# Fitting a minibinder to a greasy patch ringed with charge

A water-shy patch surrounded by charged side chains poses a double problem: a binder has to cover the nonpolar surface while accommodating neighbors that prefer to stay wet. An 80-residue minibinder faced such a site on the beta subunit of bacterial acetyl-CoA carboxylase carboxyl transferase. All structures here were predicted, and every shift in binding was computed rather than measured.

Target sequence: MSDQAPILAASAVVRDEQERILLVQRANPPDKGCWTLPGGRVDPGETLEQAAIREVFEETGLVIRIVRELGQLDVPDGKGGIYEIHDFLAEKIDGKAVAGDDAAAIGWFRNDELSKLPLTPDLLQYLNRYGVYS

Starting binder: MSERERILRALREVEEVGDRIVEELEDVPRGLLPPERARAVRAELERARAALERARTGSPESRRAETALRMAEILLEAAQ

Predicted structure:
Amino acid sequence: MSDQAPILAASAVVRDEQERILLVQRANPPDKGCWTLPGGRVDPGETLEQAAIREVFEETGLVIRIVRELGQLDVPDGKGGIYEIHDFLAEKIDGKAVAGDDAAAIGWFRNDELSKLPLTPDLLQYLNRYGVYS
Amino acid sequence: MSERERILRALREVEEVGDRIVEELEDVPRGLLPPERARAVRAELERARAALERARTGSPESRRAETALRMAEILLEAAQ
């Protein structure tokens, strides 16, 4: 029901100097084994940008800077509620991408590699809408 | 003030220290932080780490404080 407050989440499109996009491979259902943007739920007392920065660091070891918000999407949570997901464009500041305990793998991918990956549903459509995939 | 409130305040203060240091260091080119400033930042991080260990509870606030300090430590290492 739309009467419940949405669950806020934040994720990031992180680009490197070679214009590759950072993706993480989901370790758990739903979509186990699929690649998606790093991100996760916003904690109490946290802004959306803080959550994106924290989640990217926890999942990949990278410290990032938020450039701007790209867009928002609502995704059913499977329990009658909604995740309200905010996606940000971000730059790597420092760190080496190493999969954290919560991800099966991480990788940097060129735009021409994305269509060959098992991606979470609709990811390419969202990236195209944001102007960061073509 | 209750013990819980005191703990949450301490964790927020640690997180704020980490965030402030990240903001300071994110634009410093690698290897170019003056040594005196590096020593001061390291001392501040050491105090914040000690405060975190005293206040740690396994809560989301503890994880955020830990993460903020770890990011600051990474940037300090890079900037020296």

The binder's third helix lay across the target's nonpolar Ile53, Phe57, Val63 and Ile93. Around that patch, the target offered acidic Asp43, Glu46, Glu58 and Asp94, and basic Arg54 and Arg65. Each mutant was made from the running best, initially the starting binder.

## D27Q

Carrying D27Q, the binder was about unchanged in predicted binding. Its loop residue Asp27 had formed a salt bridge with target Arg65, whereas glutamine found no lasting partner. The bridge seemed to add little, and the starting design stayed.

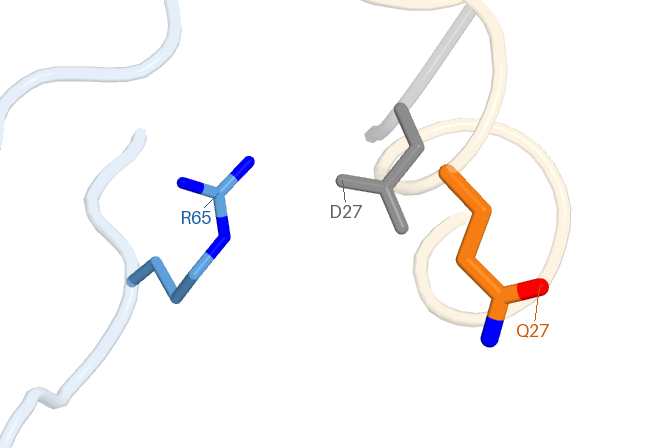
D27Q near target Arg65, with the old side chain gray, the new one orange and the target blue. Each close-up shows one of several predicted models, with close polar atoms joined by dashes; the text goes by what most predictions agree on, which may be fewer bonds.

## R63E

For R63E, the computed verdict was strongly unfavorable. Arg63, on the binder's third helix, had paired with target Glu58, and the mutant could not be placed reliably on the target. Setting one acid opposite another probably caused repulsion.

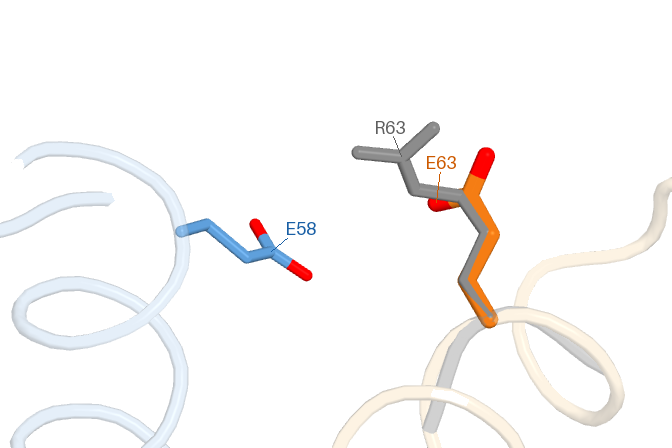
R63E laid onto the earlier design's pose, beside target Glu58.

## A78Q

Consider A78Q: predicted affinity fell below that of the running best. On the third helix, Ala78 had only grazed target Asp94. Glutamine pressed against it, but binder Arg30 lost its salt bridge to that same aspartate, apparently a poor trade.

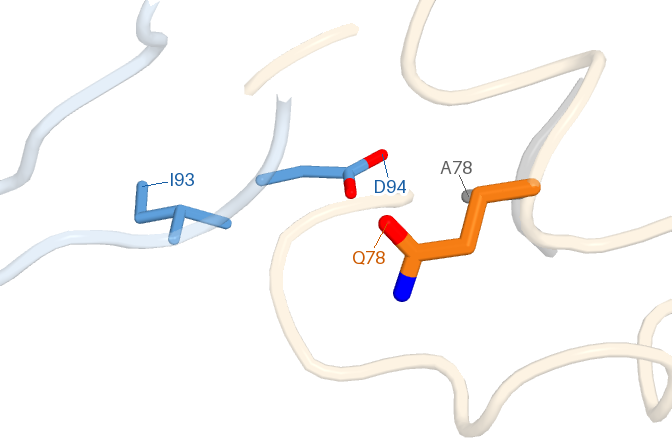
A78Q with target Ile93 and Asp94.

## L75M

With L75M, modelled binding stayed about level. Methionine rested on target Val63 and Ile93 just as leucine had, suggesting that either nonpolar chain suited this third-helix position. Leucine was kept.

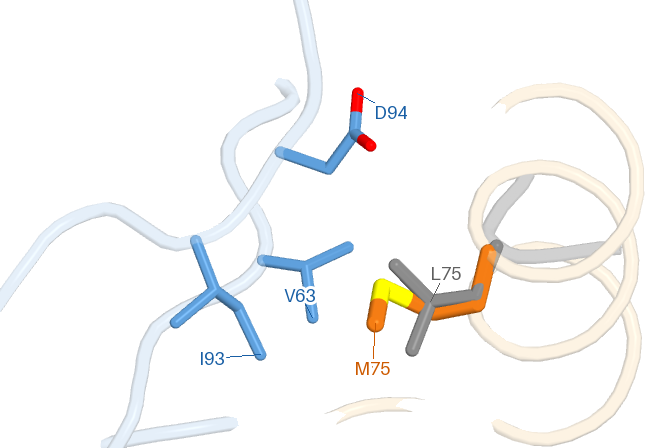
L75M with target Val63, Ile93 and Asp94.

## D19F

The predicted verdict on D19F was favorable. Asp19, on the first helix, had scarcely reached target Gln50, while phenylalanine lay against both Gln50 and Ile53. Covering more nonpolar surface plausibly outweighed two side effects: binder Glu15 came near the like-charged target Glu46, and binder Arg63 lost its bridge to target Glu58. This mutant became the running best.

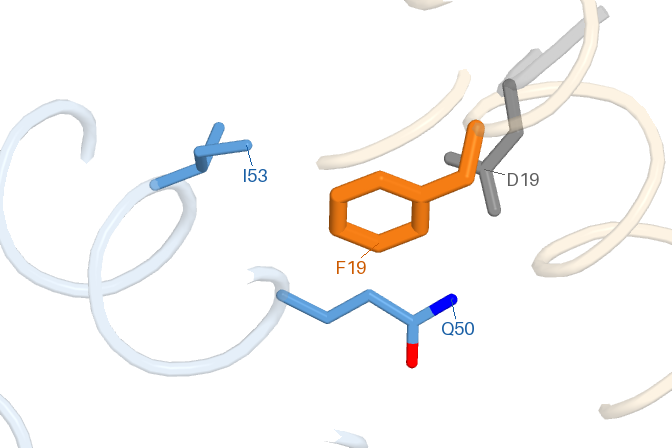
D19F with target Gln50 and Ile53.

## R64K

R64K lowered the expected affinity. From the third helix, Arg64 had leaned on target Asp43, Glu46 and Arg54, forming a salt bridge with Asp43 and a hydrogen bond to the Pro44 backbone. Lysine lost the bridge and the Glu46 contact. Since both residues are positive, arginine's reach and broad tip probably mattered.

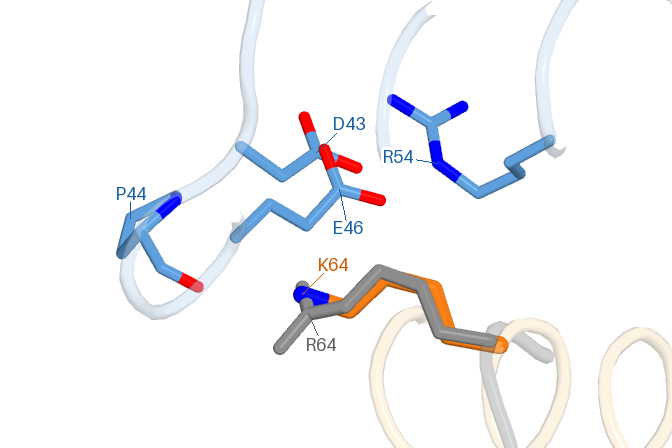
R64K with target Asp43, Pro44, Glu46 and Arg54.

## E26A

Carrying E26A, the binder improved in predicted binding. In the running best, first-helix Glu26 had rested against target Arg65, whereas alanine hydrogen-bonded to it through the backbone. A smaller side chain may have let the surfaces settle together. E26A was carried forward with D19F.

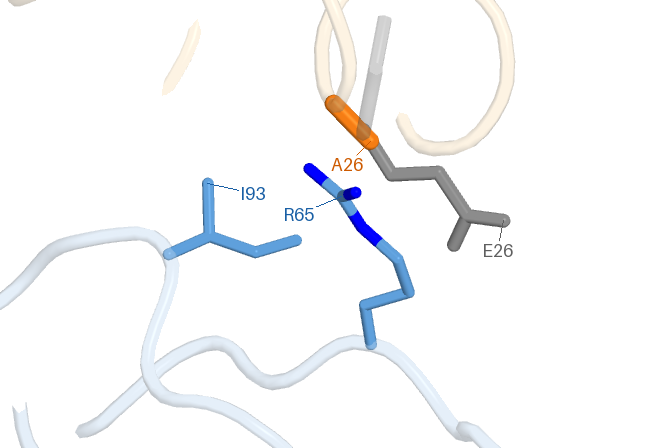
E26A with target Arg65 and Ile93.

## D27W

For D27W, the modelled verdict was unfavorable. The binder's loop exchanged its salt bridge to target Arg65 for a tryptophan lying against that residue. Glutamine had given up the bridge without an evident cost, so the ring's bulk was the likelier problem.

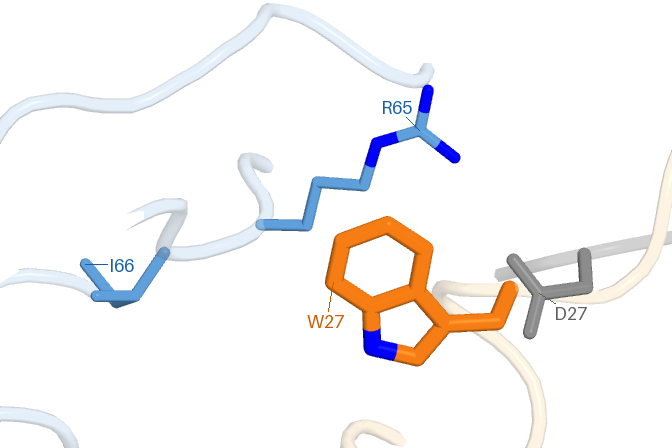
D27W with target Arg65 and Ile66.

## I74V

Consider I74V: computed affinity rose. In the running best, third-helix Ile74 had touched target Phe57. Valine met both Phe57 and Val63, and binder Thr67 gained a hydrogen bond to target Glu58. Trimming one carbon perhaps seated the helix more snugly. I74V joined the running best.

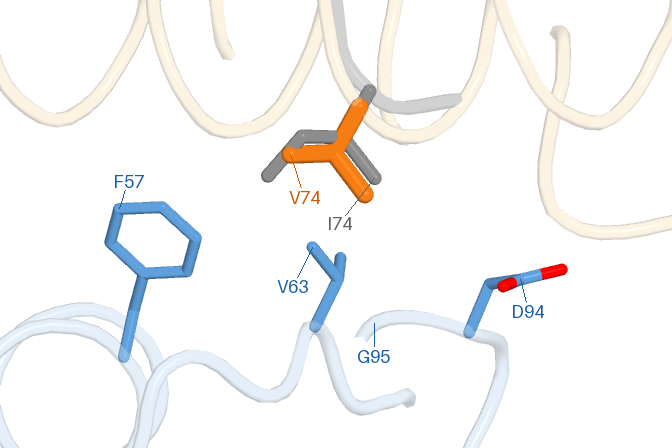
I74V with target Phe57, Val63, Asp94 and Gly95.

## F19P

With F19P, predicted binding was severely impaired. The ring's contacts with target Gln50 and Ile53 vanished. Binder Arg63, which by then bridged to target Asp43 and Glu58, lost both links and moved away from target Arg54. Proline cannot donate a backbone hydrogen bond, so it may also have distorted the first helix.

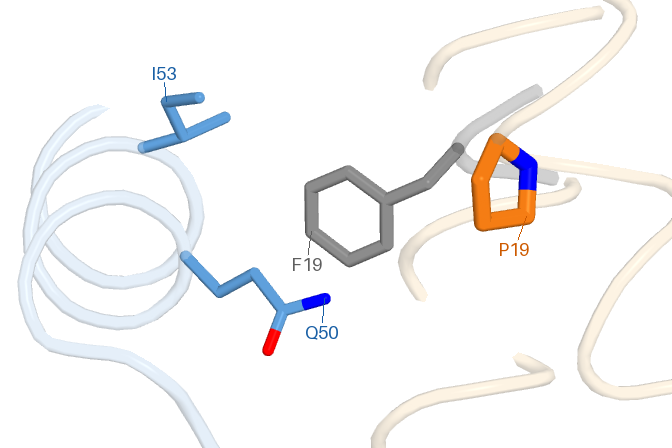
F19P with target Gln50 and Ile53.

## V22F

The computed verdict on V22F was strongly unfavorable. First-helix Val22 had just brushed target Val63. Phenylalanine reached both Ile53 and Val63, but binder Phe19 came off target Ile53 and binder Ala26 came off target Ile93. The new ring seemed to crowd out its neighbors.

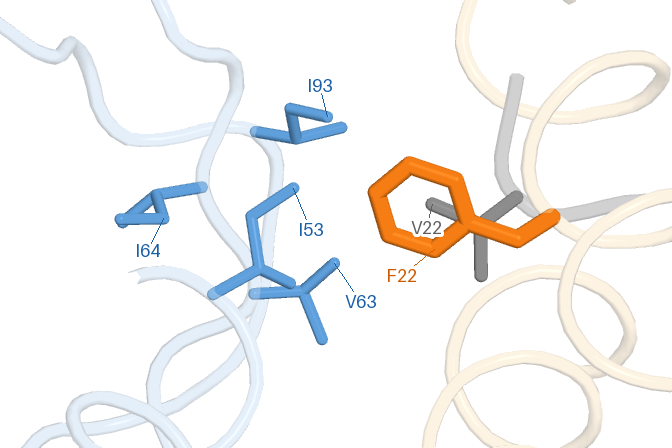
V22F with target Ile53, Val63, Ile64 and Ile93.

## T67M

T67M sharply lowered predicted affinity. Thr67, on the third helix, had nestled against target Arg54 and Phe57 while hydrogen-bonding to Glu58. Methionine touched Phe57 and Glu58 but had no hydroxyl for that bond, and binder Arg64 lost its bridge to target Asp43. Both added length and lost polarity may have hurt.

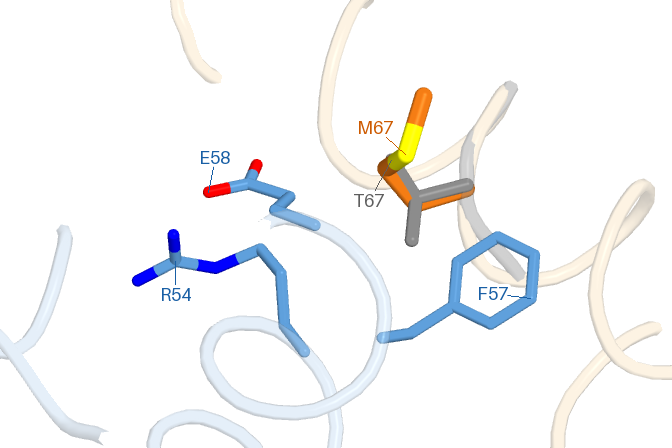
T67M with target Arg54, Phe57 and Glu58.

## R64E

Carrying R64E, the binder fell far behind the running best in modelled binding. Glutamate still touched target Asp43 and Arg54, but the salt bridge gave way to a negative charge beside Asp43 and Glu46. Repulsion would explain why it cost more than lysine had.

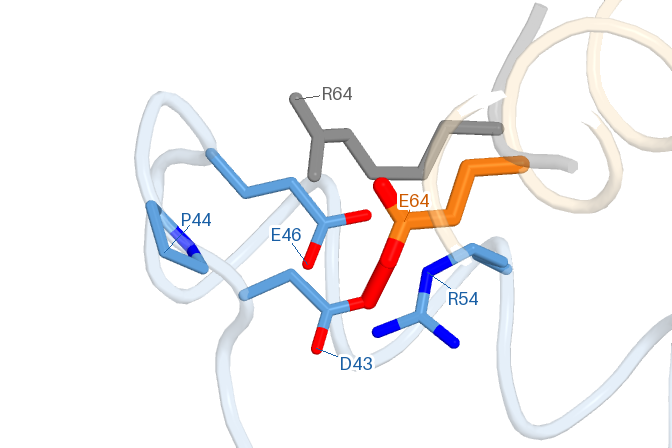
R64E with target Asp43, Pro44, Glu46 and Arg54.

## M71Y

For M71Y, the predicted verdict was heavily unfavorable. Binder Met71 had sat at the heart of the patch, against target Ile53, Phe57 and Val63. No dependable bound arrangement emerged for the mutant, perhaps because a rigid ring with a polar tip could not fit where flexible methionine had.

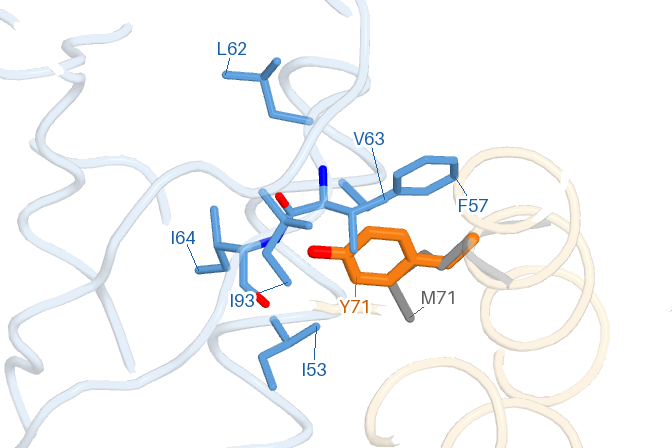
M71Y laid onto the earlier design's pose, with target residues including Ile53, Phe57 and Val63.

## R63N

Consider R63N: expected affinity hardly moved. Binder Arg63 had bridged to target Asp43 and Glu58 while sitting near the positive Arg54. Asparagine simply hydrogen-bonded to Glu58, so relief from repulsion may have offset the lost bridges. Arginine stayed, but the result suggested that R63E had suffered mainly from its negative charge.

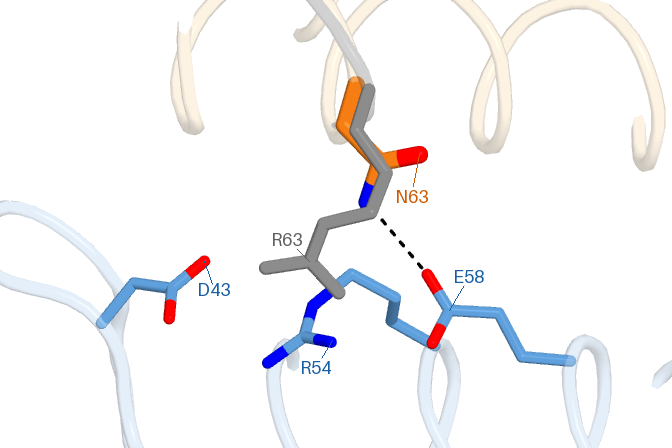
R63N with target Asp43, Arg54 and Glu58.

## P35S

With P35S, computed binding was essentially unchanged. Neither proline nor serine at this second-helix position made lasting contact with the target, which probably explained the indifference. Proline was retained.

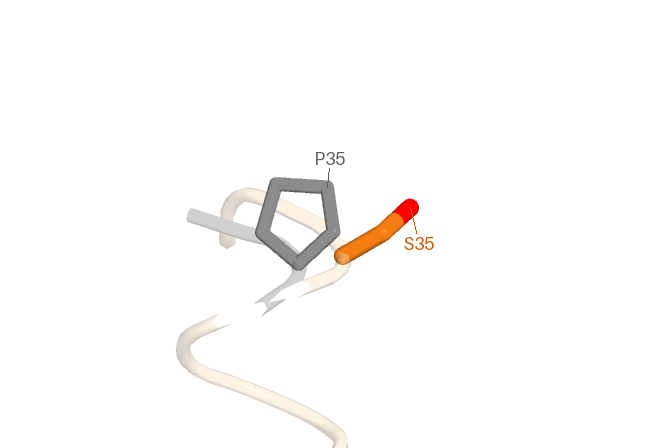
P35S, with no target residue near enough to draw.

## V74Y

The modelled verdict on V74Y was unfavorable. Valine had covered target Phe57 and Val63, while tyrosine lay against Asp94 and Gly95 instead. The ring was apparently too large for valine's place on the nonpolar patch.

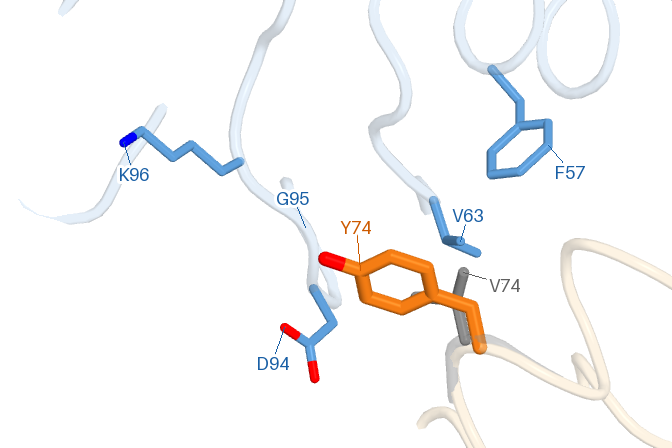
V74Y with target Phe57, Val63, Asp94, Gly95 and Lys96.

## A26L

A26L lowered predicted affinity. Binder Ala26 by then rested on target Ile93, and leucine kept that contact while adding a backbone hydrogen bond to target Arg65. Binder Val74 also reached target Asp94. However, the binder's Phe19, Arg63 and Leu75 lost their links to the target's Ile53, Asp43 and Ile93, respectively, as though the extra bulk had shifted the interface.

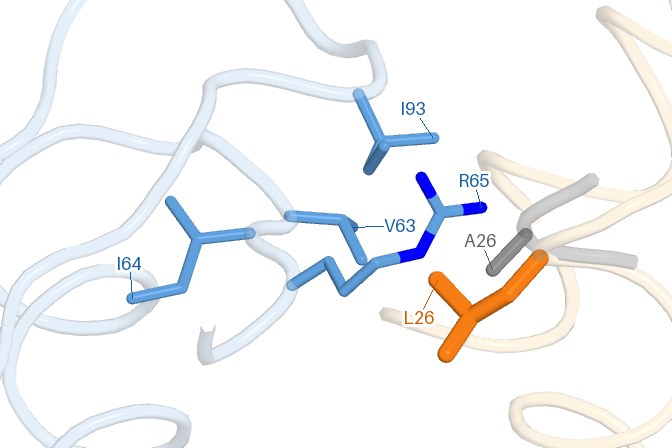
A26L with target Val63, Ile64, Arg65 and Ile93.

## A26V

Carrying A26V, the binder was impaired in computed binding. Valine also touched target Ile93 and made the backbone bond to Arg65, while binder Leu75 again lost Ile93. Alanine's advantage therefore seemed to come from its small size more than from that bond.

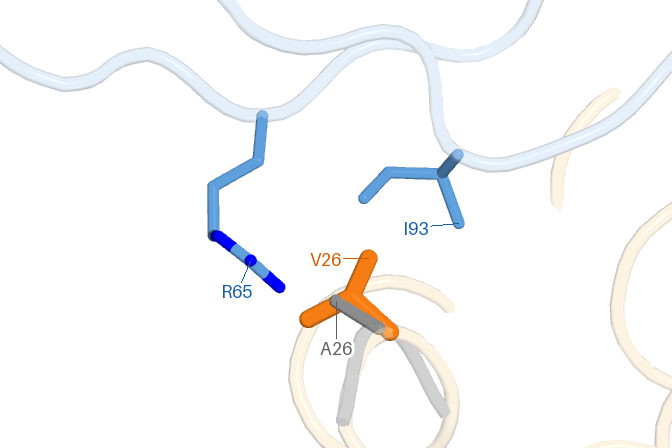
A26V with target Arg65 and Ile93.

## D19F, E26A and I74V together

The overall best design carried these three changes. Its interface was modelled with confidence, and its predicted binding was far better than the starting binder's.

Final binder: MSERERILRALREVEEVGFRIVEELADVPRGLLPPERARAVRAELERARAALERARTGSPESRRAETALRMAEVLLEAAQ

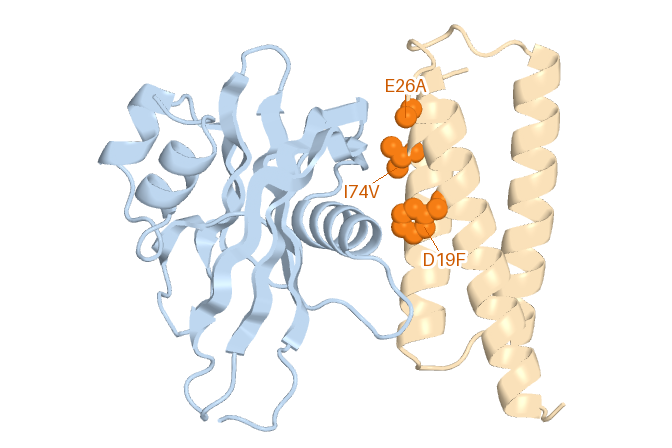
The final complex, with the target pale blue, the binder pale orange and the side chains changed by D19F, E26A and I74V as orange spheres.

## What this target wants from a binder

The predictions favored closely fitted nonpolar side chains over the target's Ile53, Phe57, Val63 and Ile93. On the binder's third helix, that meant flexible Met71, compact Val74, and leucine or methionine at position 75. On the first helix, it meant an aromatic ring at 19 and a small alanine at 26.

At the charged rim, they favored binder Arg64 facing target Asp43 and Glu46, and small, polar Thr67 beside target Glu58. Binder position 63 accepted arginine or asparagine. In the binder's loop, Arg30's bridge to target Asp94 appeared worth preserving, while Asp27's bridge to target Arg65 seemed dispensable.

The predictions argued against acids at binder positions 63 and 64, lysine at 64, proline at 19, and the bulkier side chains tried at 22, 26, 27, 67, 71, 74 and 78. Added size appeared useful where it reached uncovered nonpolar surface without pushing its neighbors off the patch.